A binder for this site on ssup-72, the RNA polymerase II subunit A C-terminal domain phosphatase of Caenorhabditis elegans, faces a mixed chemical problem. Hydrophobic strand residues lie between an acidic patch and a loop with exposed backbone, and polar groups that lose water on binding need new partners.

The target sequence is: MEYSSKLRFAVSCSSNMNRSMEAHGILKKRGFNIESYGSGNQVKMPGPTVDKPNCYEFGPTTYEDIYADLTNKDLHLYTQNGLLHMVDRNRRIKSRPQRFQAETREFDIVLCLEERVFDQVVDFLNRSVGKSGNPVHVINIDIEDNAEEATFGAFFVADLCEKLERSEDFEEDIDQIITDLEENNPKRNLLHTICFY

The starting minibinder, 89 residues long, is: MSMEERFEEVYEGVDDYRKGNGVSYEDVFQLFVDFFDTVAKLQLEEGRFTREENQFIIRLWKIFKKFADGDDADDIFDDLEELRRRARR

Predicted complex (target, then binder):
Amino acid sequence: MEYSSKLRFAVSCSSNMNRSMEAHGILKKRGFNIESYGSGNQVKMPGPTVDKPNCYEFGPTTYEDIYADLTNKDLHLYTQNGLLHMVDRNRRIKSRPQRFQAETREFDIVLCLEERVFDQVVDFLNRSVGKSGNPVHVINIDIEDNAEEATFGAFFVADLCEKLERSEDFEEDIDQIITDLEENNPKRNLLHTICFY
Amino acid sequence: MSMEERFEEVYEGVDDYRKGNGVSYEDVFQLFVDFFDTVAKLQLEEGRFTREENQFIIRLWKIFKKFADGDDADDIFDDLEELRRRARR
Repeated sequence: MEYSSKLRFAVSCSSNMNRSMEAHGILKKRGFNIESYGSGNQVKMPGPTVDKPNCYEFGPTTYEDIYADLTNKDLHLYTQNGLLHMVDRNRRIKSRPQRFQAETREFDIVLCLEERVFDQVVDFLNRSVGKSGNPVHVINIDIEDNAEEATFGAFFVADLCEKLERSEDFEEDIDQIITDLEENNPKRNLLHTICFY
Repeated sequence: MSMEERFEEVYEGVDDYRKGNGVSYEDVFQLFVDFFDTVAKLQLEEGRFTREENQFIIRLWKIFKKFADGDDADDIFDDLEELRRRARR
């Protein structure tokens, strides 16, 4: 059996905890060349109340560190609300949440999972002009940050990535691929732009 | 300067270059670079491009890559003519 992925994919949400990791897991299982990121200033997770979130720094903090911290703070709460399960899944995929703006690797396609992330990624890429000149396509797919929508959204992301990967010339086909997906999924409205490294 | 104005500079520059009208390879190369610098600037300042604008930009980048790879200037100009025609449809 031959596994190949000619395209380099990145997927980003704000914190690299739920939506981007659900997509990362599914895409990796399907054999895509995939990395995942958050574009926010910090890794933010629900805490005991809405005004007391759990916050961690991108870079030094691992998913193992987060797992240990949540366990020490309140094992029962974070088992019951599913966050320990989510972090455990994440640490099986990679060691730590990563910030998109700290990445130096180039991608062919960057998938953003909310419009704020799309704007942050596009802004970052356009400020870094003059590196290689290679194109990168930035696509937004709005996915609500909850467990059910993270899963449904991840399958939609995988369907998009499969269509792009199977295309002989995806840059010529990308507009039609997006249009067809929107017609078949009328509640989805995708954004697309091109940047250059 | 607008993306349209930058494209016209590329178009006229390649035409003059292929005709030997005092425009060098390096002059044309810089005109392409100026276009893509403008793309980044416009996206930062004015926001998102339409899907049609994105398609125009990627097609022009493919033409630039051919130019940088040493493709014949008459062929580059033919590609620019085709791109211009698509944009006006």

Every structure and outcome here is computed, and none is measured. The binder meets the target through helices 2 and 3 and the loop between them. Each step substitutes binder residues in the reference, the best design so far, and is carried forward only where stated.

Step 1 is W61->Y, in helix 3, where tryptophan rests on target P135 and F196. The predicted result is a tie with the reference. Tyrosine keeps both contacts, suggesting that the larger indole ring is dispensable.

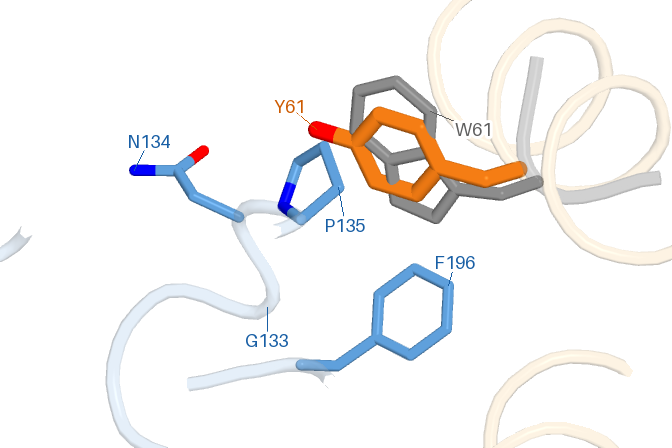
W61->Y beside target G133, N134, P135 and F196, with the old side chain gray, the new one orange and the target blue. In every panel, a dashed line is a polar contact in that particular model; some don't hold up in repeat predictions, and the text doesn't count them.

Step 2 is F49->P + W61->N + A68->R. Loop residue F49 grazes target T193, W61 covers target P135 and F196, and A68 in helix 3 has no steady partner. This binder likely ranks above the reference, and replaces it.

P49 still only grazes the target. N61 keeps the packing and hydrogen-bonds to the backbone of target G133, while R68 bonds to target N134 and the S132 backbone. Elsewhere, binder R48 loses its salt bridges to target E115 and D119. The new hydrogen bonds plausibly help, but this step isolates no substitution.

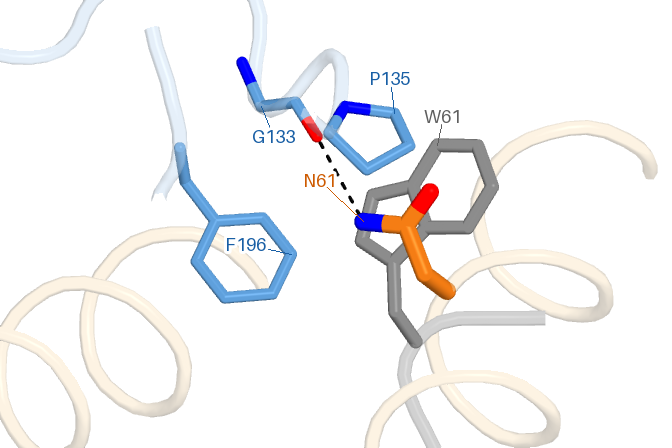
W61->N beside target G133, P135 and F196.

Step 3 is M3->L, at a helix 1 position with no steady target contact. Predicted binding shows a slight gain, and L3 joins the reference. Leucine finds no partner either, so the contacts do not explain the gain.

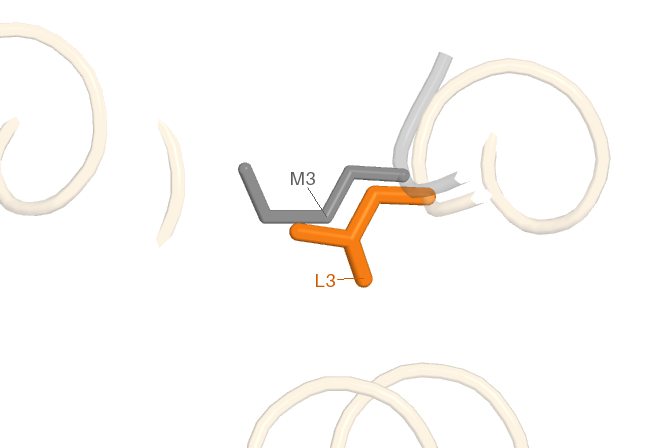
M3->L, with no target residue near enough to draw.

Step 4 is K62->H, in helix 3, where lysine forms salt bridges with target D169 and E172. The swap sharply impairs predicted binding. Histidine only brushes D169; shorter and mostly neutral, it probably lacks both the reach and the charge for this acidic patch.

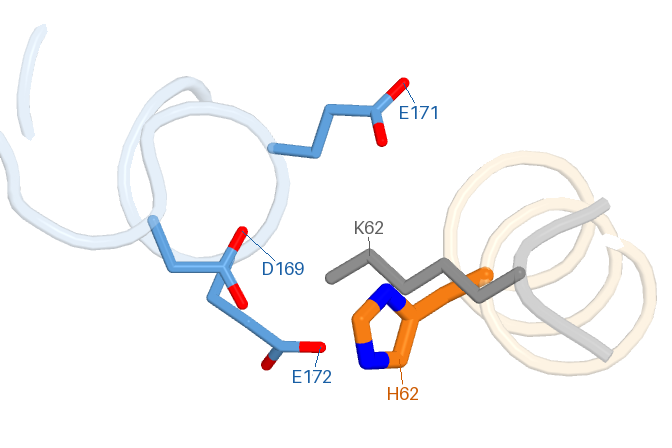
K62->H facing target D169, E171 and E172.

Step 5 is V33->E + I58->M + N61->F. V33 in helix 2 skims target G130 and K131, I58 in helix 3 lies against target E171 and I194, and N61 bonds to target G133. Variant and reference are computed to be about equivalent. E33 has no steady contact, M58 adds target P135, and F61 keeps the packing but loses the hydrogen bond. Gains and losses may cancel.

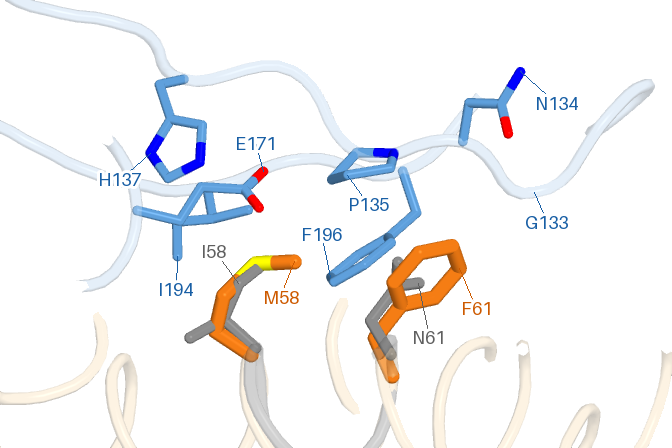
I58->M + N61->F near target G133, P135, E171, I194 and F196.

Step 6 is A40->P + Q55->R + R68->A. A40 in helix 2 touches target N126, Q55 in helix 3 hydrogen-bonds to target D175, and R68 holds target S132 and N134. The binder likely ranks slightly below the reference. P40 still touches N126 and R55 forms a salt bridge with D175, but A68 loses both hydrogen bonds, a plausible source of the cost.

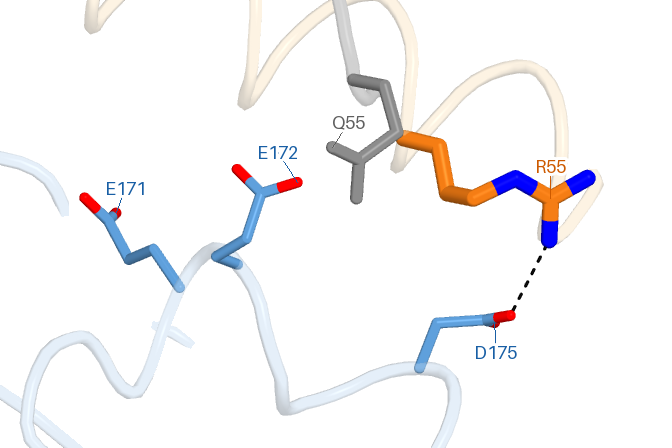
Q55->R facing target E171, E172 and D175.

Step 7 is R68->A alone, replacing the arginine bonded to target S132 and N134. Predicted binding shows a large loss. A methyl group makes no steady contact here, which suggests that arginine's long, hydrogen-donating side chain anchors this end of helix 3. The accompanying substitutions in step 6 apparently soften this loss.

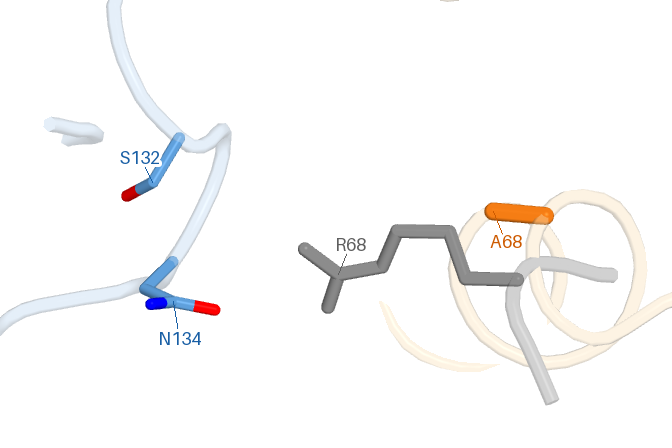
R68->A beside target S132 and N134.

Step 8 is Q55->R alone, at the glutamine bonded to target D175. The swap leaves predicted binding essentially unaltered. A salt bridge replaces the hydrogen bond, so either polar partner seems to serve.

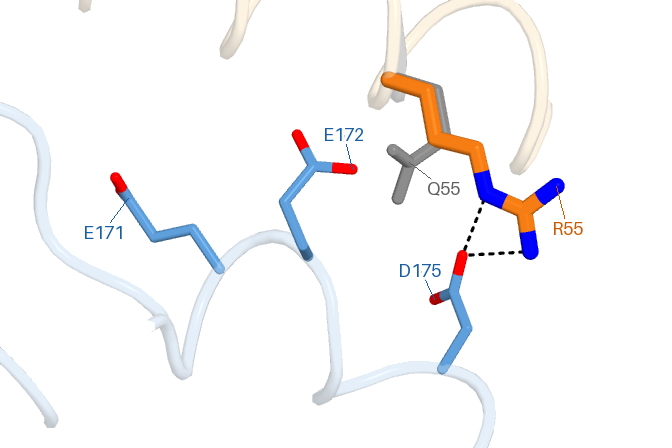
Q55->R near target E171, E172 and D175.

Step 9 is R68->H, again at the partner of target S132 and N134. With histidine, the binder likely ranks far below the reference. H68 makes no steady contact. Histidine can form hydrogen bonds, so the problem is probably reach or geometry.

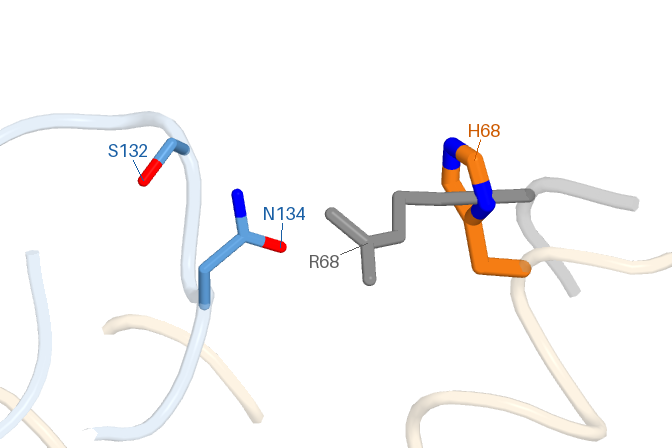
R68->H beside target S132 and N134.

Step 10 is D27->E + T38->D + A40->V, all in helix 2. Of these, only A40 has a steady partner, target N126. The result for predicted binding is a large loss. V40 still meets N126, while E27 and D38 remain without partners. Branched valine may crowd the interface, and both valine and aspartate are poorer helix formers than alanine, but the cause is not isolated.

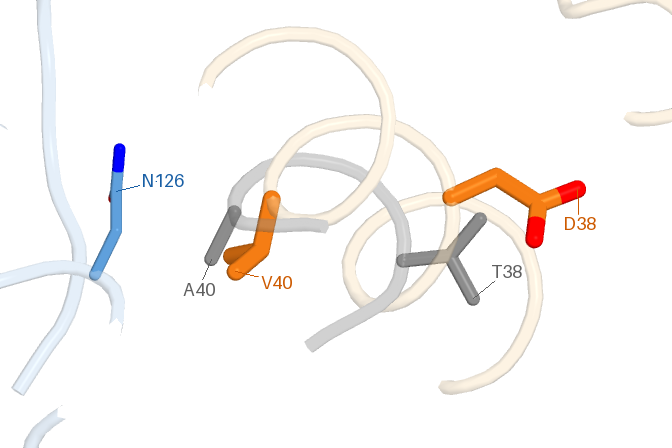
T38->D + A40->V with target N126.

Step 11 is K62->M, at the lysine paired with target D169 and E172. Swapped into the reference, methionine impairs predicted binding. It lies against target E171 and E172 without salt bridges. This packing may explain why it costs less than histidine, while both losses point to a need for positive charge.

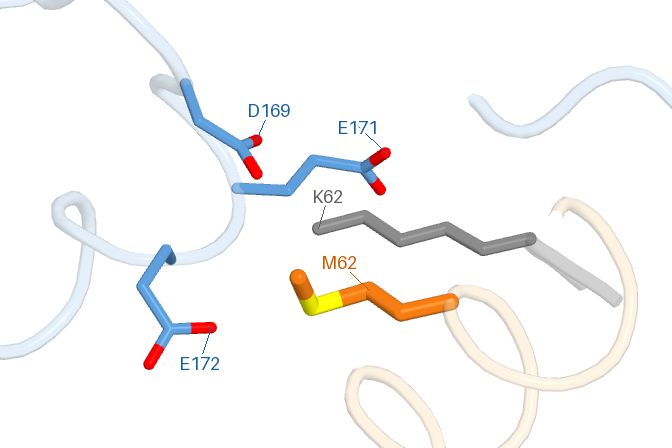
K62->M facing target D169, E171 and E172.

Step 12 is F64->Y, in helix 3, where phenylalanine lightly touches target S132 and G133. The prediction puts it level with the reference. Tyrosine settles against both and hydrogen-bonds to the S132 backbone. That bond may only repay the cost of taking water from the hydroxyl.

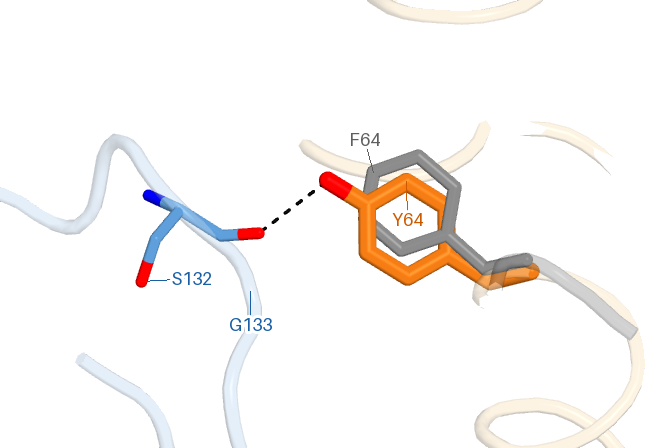
F64->Y beside target S132 and G133.

Step 13 is D37->G + Q43->L + N61->Y. In helix 2, D37 bonds to the backbone of target G130, while Q43 touches target V122 and N126 and hydrogen-bonds to T193 and the I194 backbone. N61 bonds to target G133. The computed outcome is far worse than the reference.

The binder can no longer be placed reliably, so new contacts cannot be read. Leucine cannot make glutamine's side-chain hydrogen bonds, and glycine may loosen the helix, but any of the three could contribute.

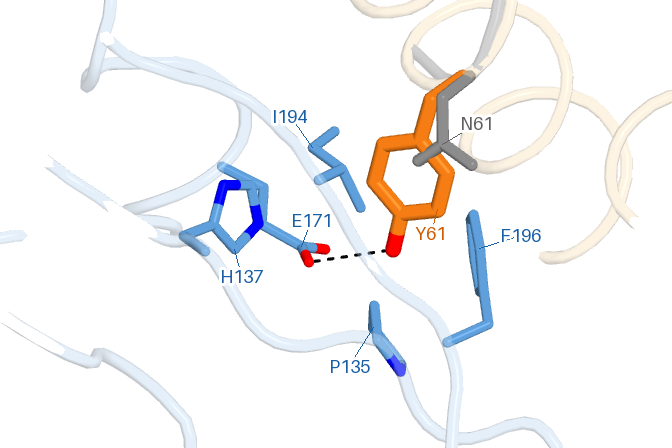
N61->Y, with the old binder overlaid on the new pose, near target P135, H137, E171, I194 and F196.

Step 14 is N61->H, where asparagine bonds to target G133 and rests on P135 and F196. This binder likely ranks below the reference. Histidine keeps all three contacts, so they do not explain the drop. Size alone is also doubtful, since phenylalanine is tolerated within the combination of step 5.

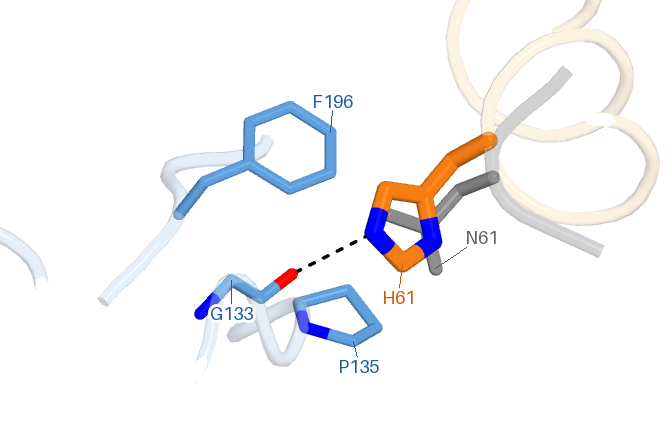
N61->H beside target G133, P135 and F196.

Step 15 is N54->L, in helix 3, where asparagine lies against target I194. Predicted binding shows a large gain, and this variant becomes the reference. Leucine spreads across target strand residues H192, T193 and I194. In the previous reference, asparagine makes no steady hydrogen bond to the target, so leucine probably covers more surface without the cost of burying an amide. It also favors helices.

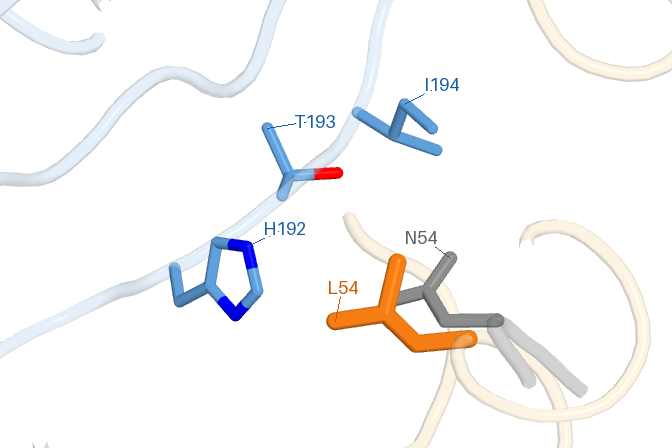
N54->L beside target H192, T193 and I194.

Step 16 is L44->S, in helix 2, where leucine leans on target D123, N126 and R127. The swap hardly alters predicted binding. Serine only grazes N126, suggesting that hydrophobic bulk adds little against this polar stretch of helix.

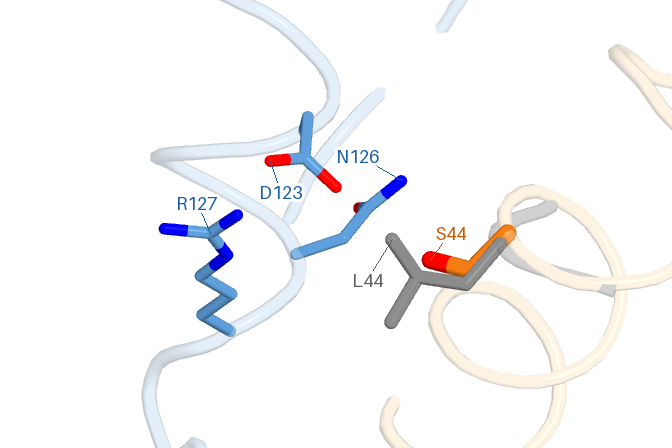
L44->S facing target D123, N126 and R127.

Step 17 is V33->I, at the valine skimming target G130 and K131. The computed comparison with the reference is about even. Isoleucine reaches target S132, a contact probably too peripheral to matter.

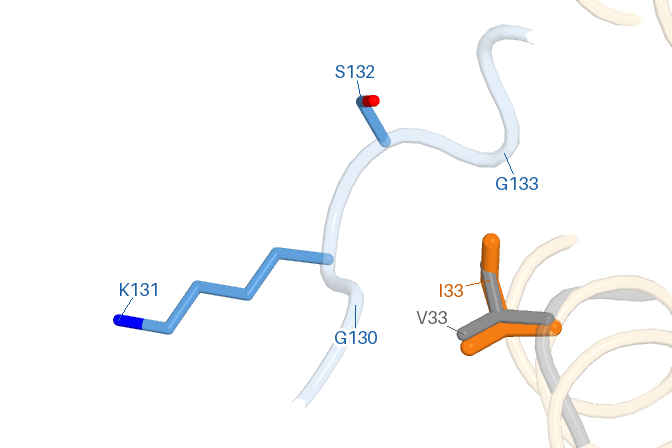
V33->I beside target G130, K131, S132 and G133.

Step 18 is F29->L + E52->K + K65->R. F29 in helix 2 brushes target K131 and S132. In helix 3, E52 has no steady partner, while K65 touches target P135 and forms a salt bridge with E171. The binder likely ranks alongside the reference. L29 and K52 make no steady contact, and R65 preserves both of lysine's interactions, which probably explains the tie.

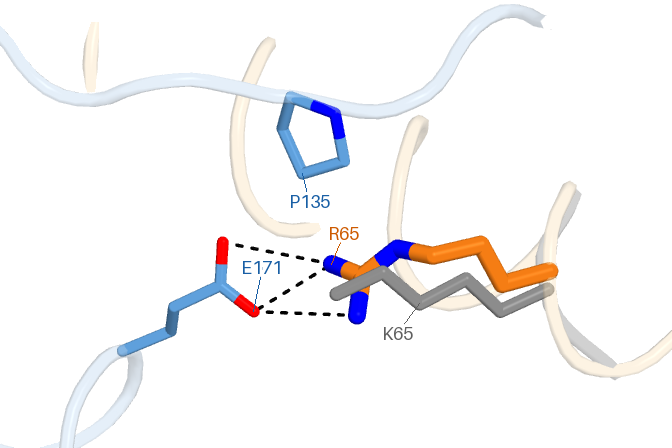
K65->R beside target P135 and E171.

The best design overall is that of step 15, carrying M3->L + F49->P + N54->L + W61->N + A68->R. It is predicted to bind far better than the start, with a confidently modelled interface.

Its sequence is: MSLEERFEEVYEGVDDYRKGNGVSYEDVFQLFVDFFDTVAKLQLEEGRPTREELQFIIRLNKIFKKFRDGDDADDIFDDLEELRRRARR

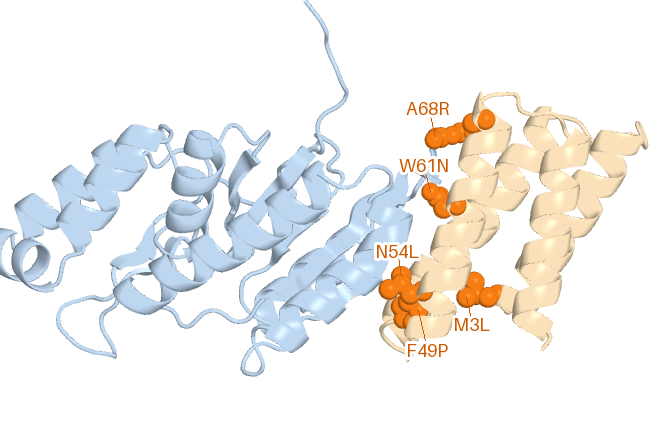
The whole final complex, with the target pale blue, the binder pale orange and side chains that differ from the start as orange spheres.

The predictions favor three features on binder helix 3: a hydrophobic leucine at 54 over target H192 to I194, a long cationic side chain at 62 for target D169 and E172, and arginine at 68 to reach target S132 and N134. Binder position 61 covers target P135 and F196, with asparagine preferred to histidine. On weaker evidence from combined substitutions, they favor keeping binder Q43 bonded to the target strand and a compact residue at 40.

Binder positions 33, 44, 55, 64 and 65 tolerate the changes tried, and extra contacts there bring no clear predicted gain. The predictions argue against removing the charge at 62, shortening the side chain at 68, returning to asparagine at 54 and, more tentatively, placing glycine at 37 or aspartate at 38.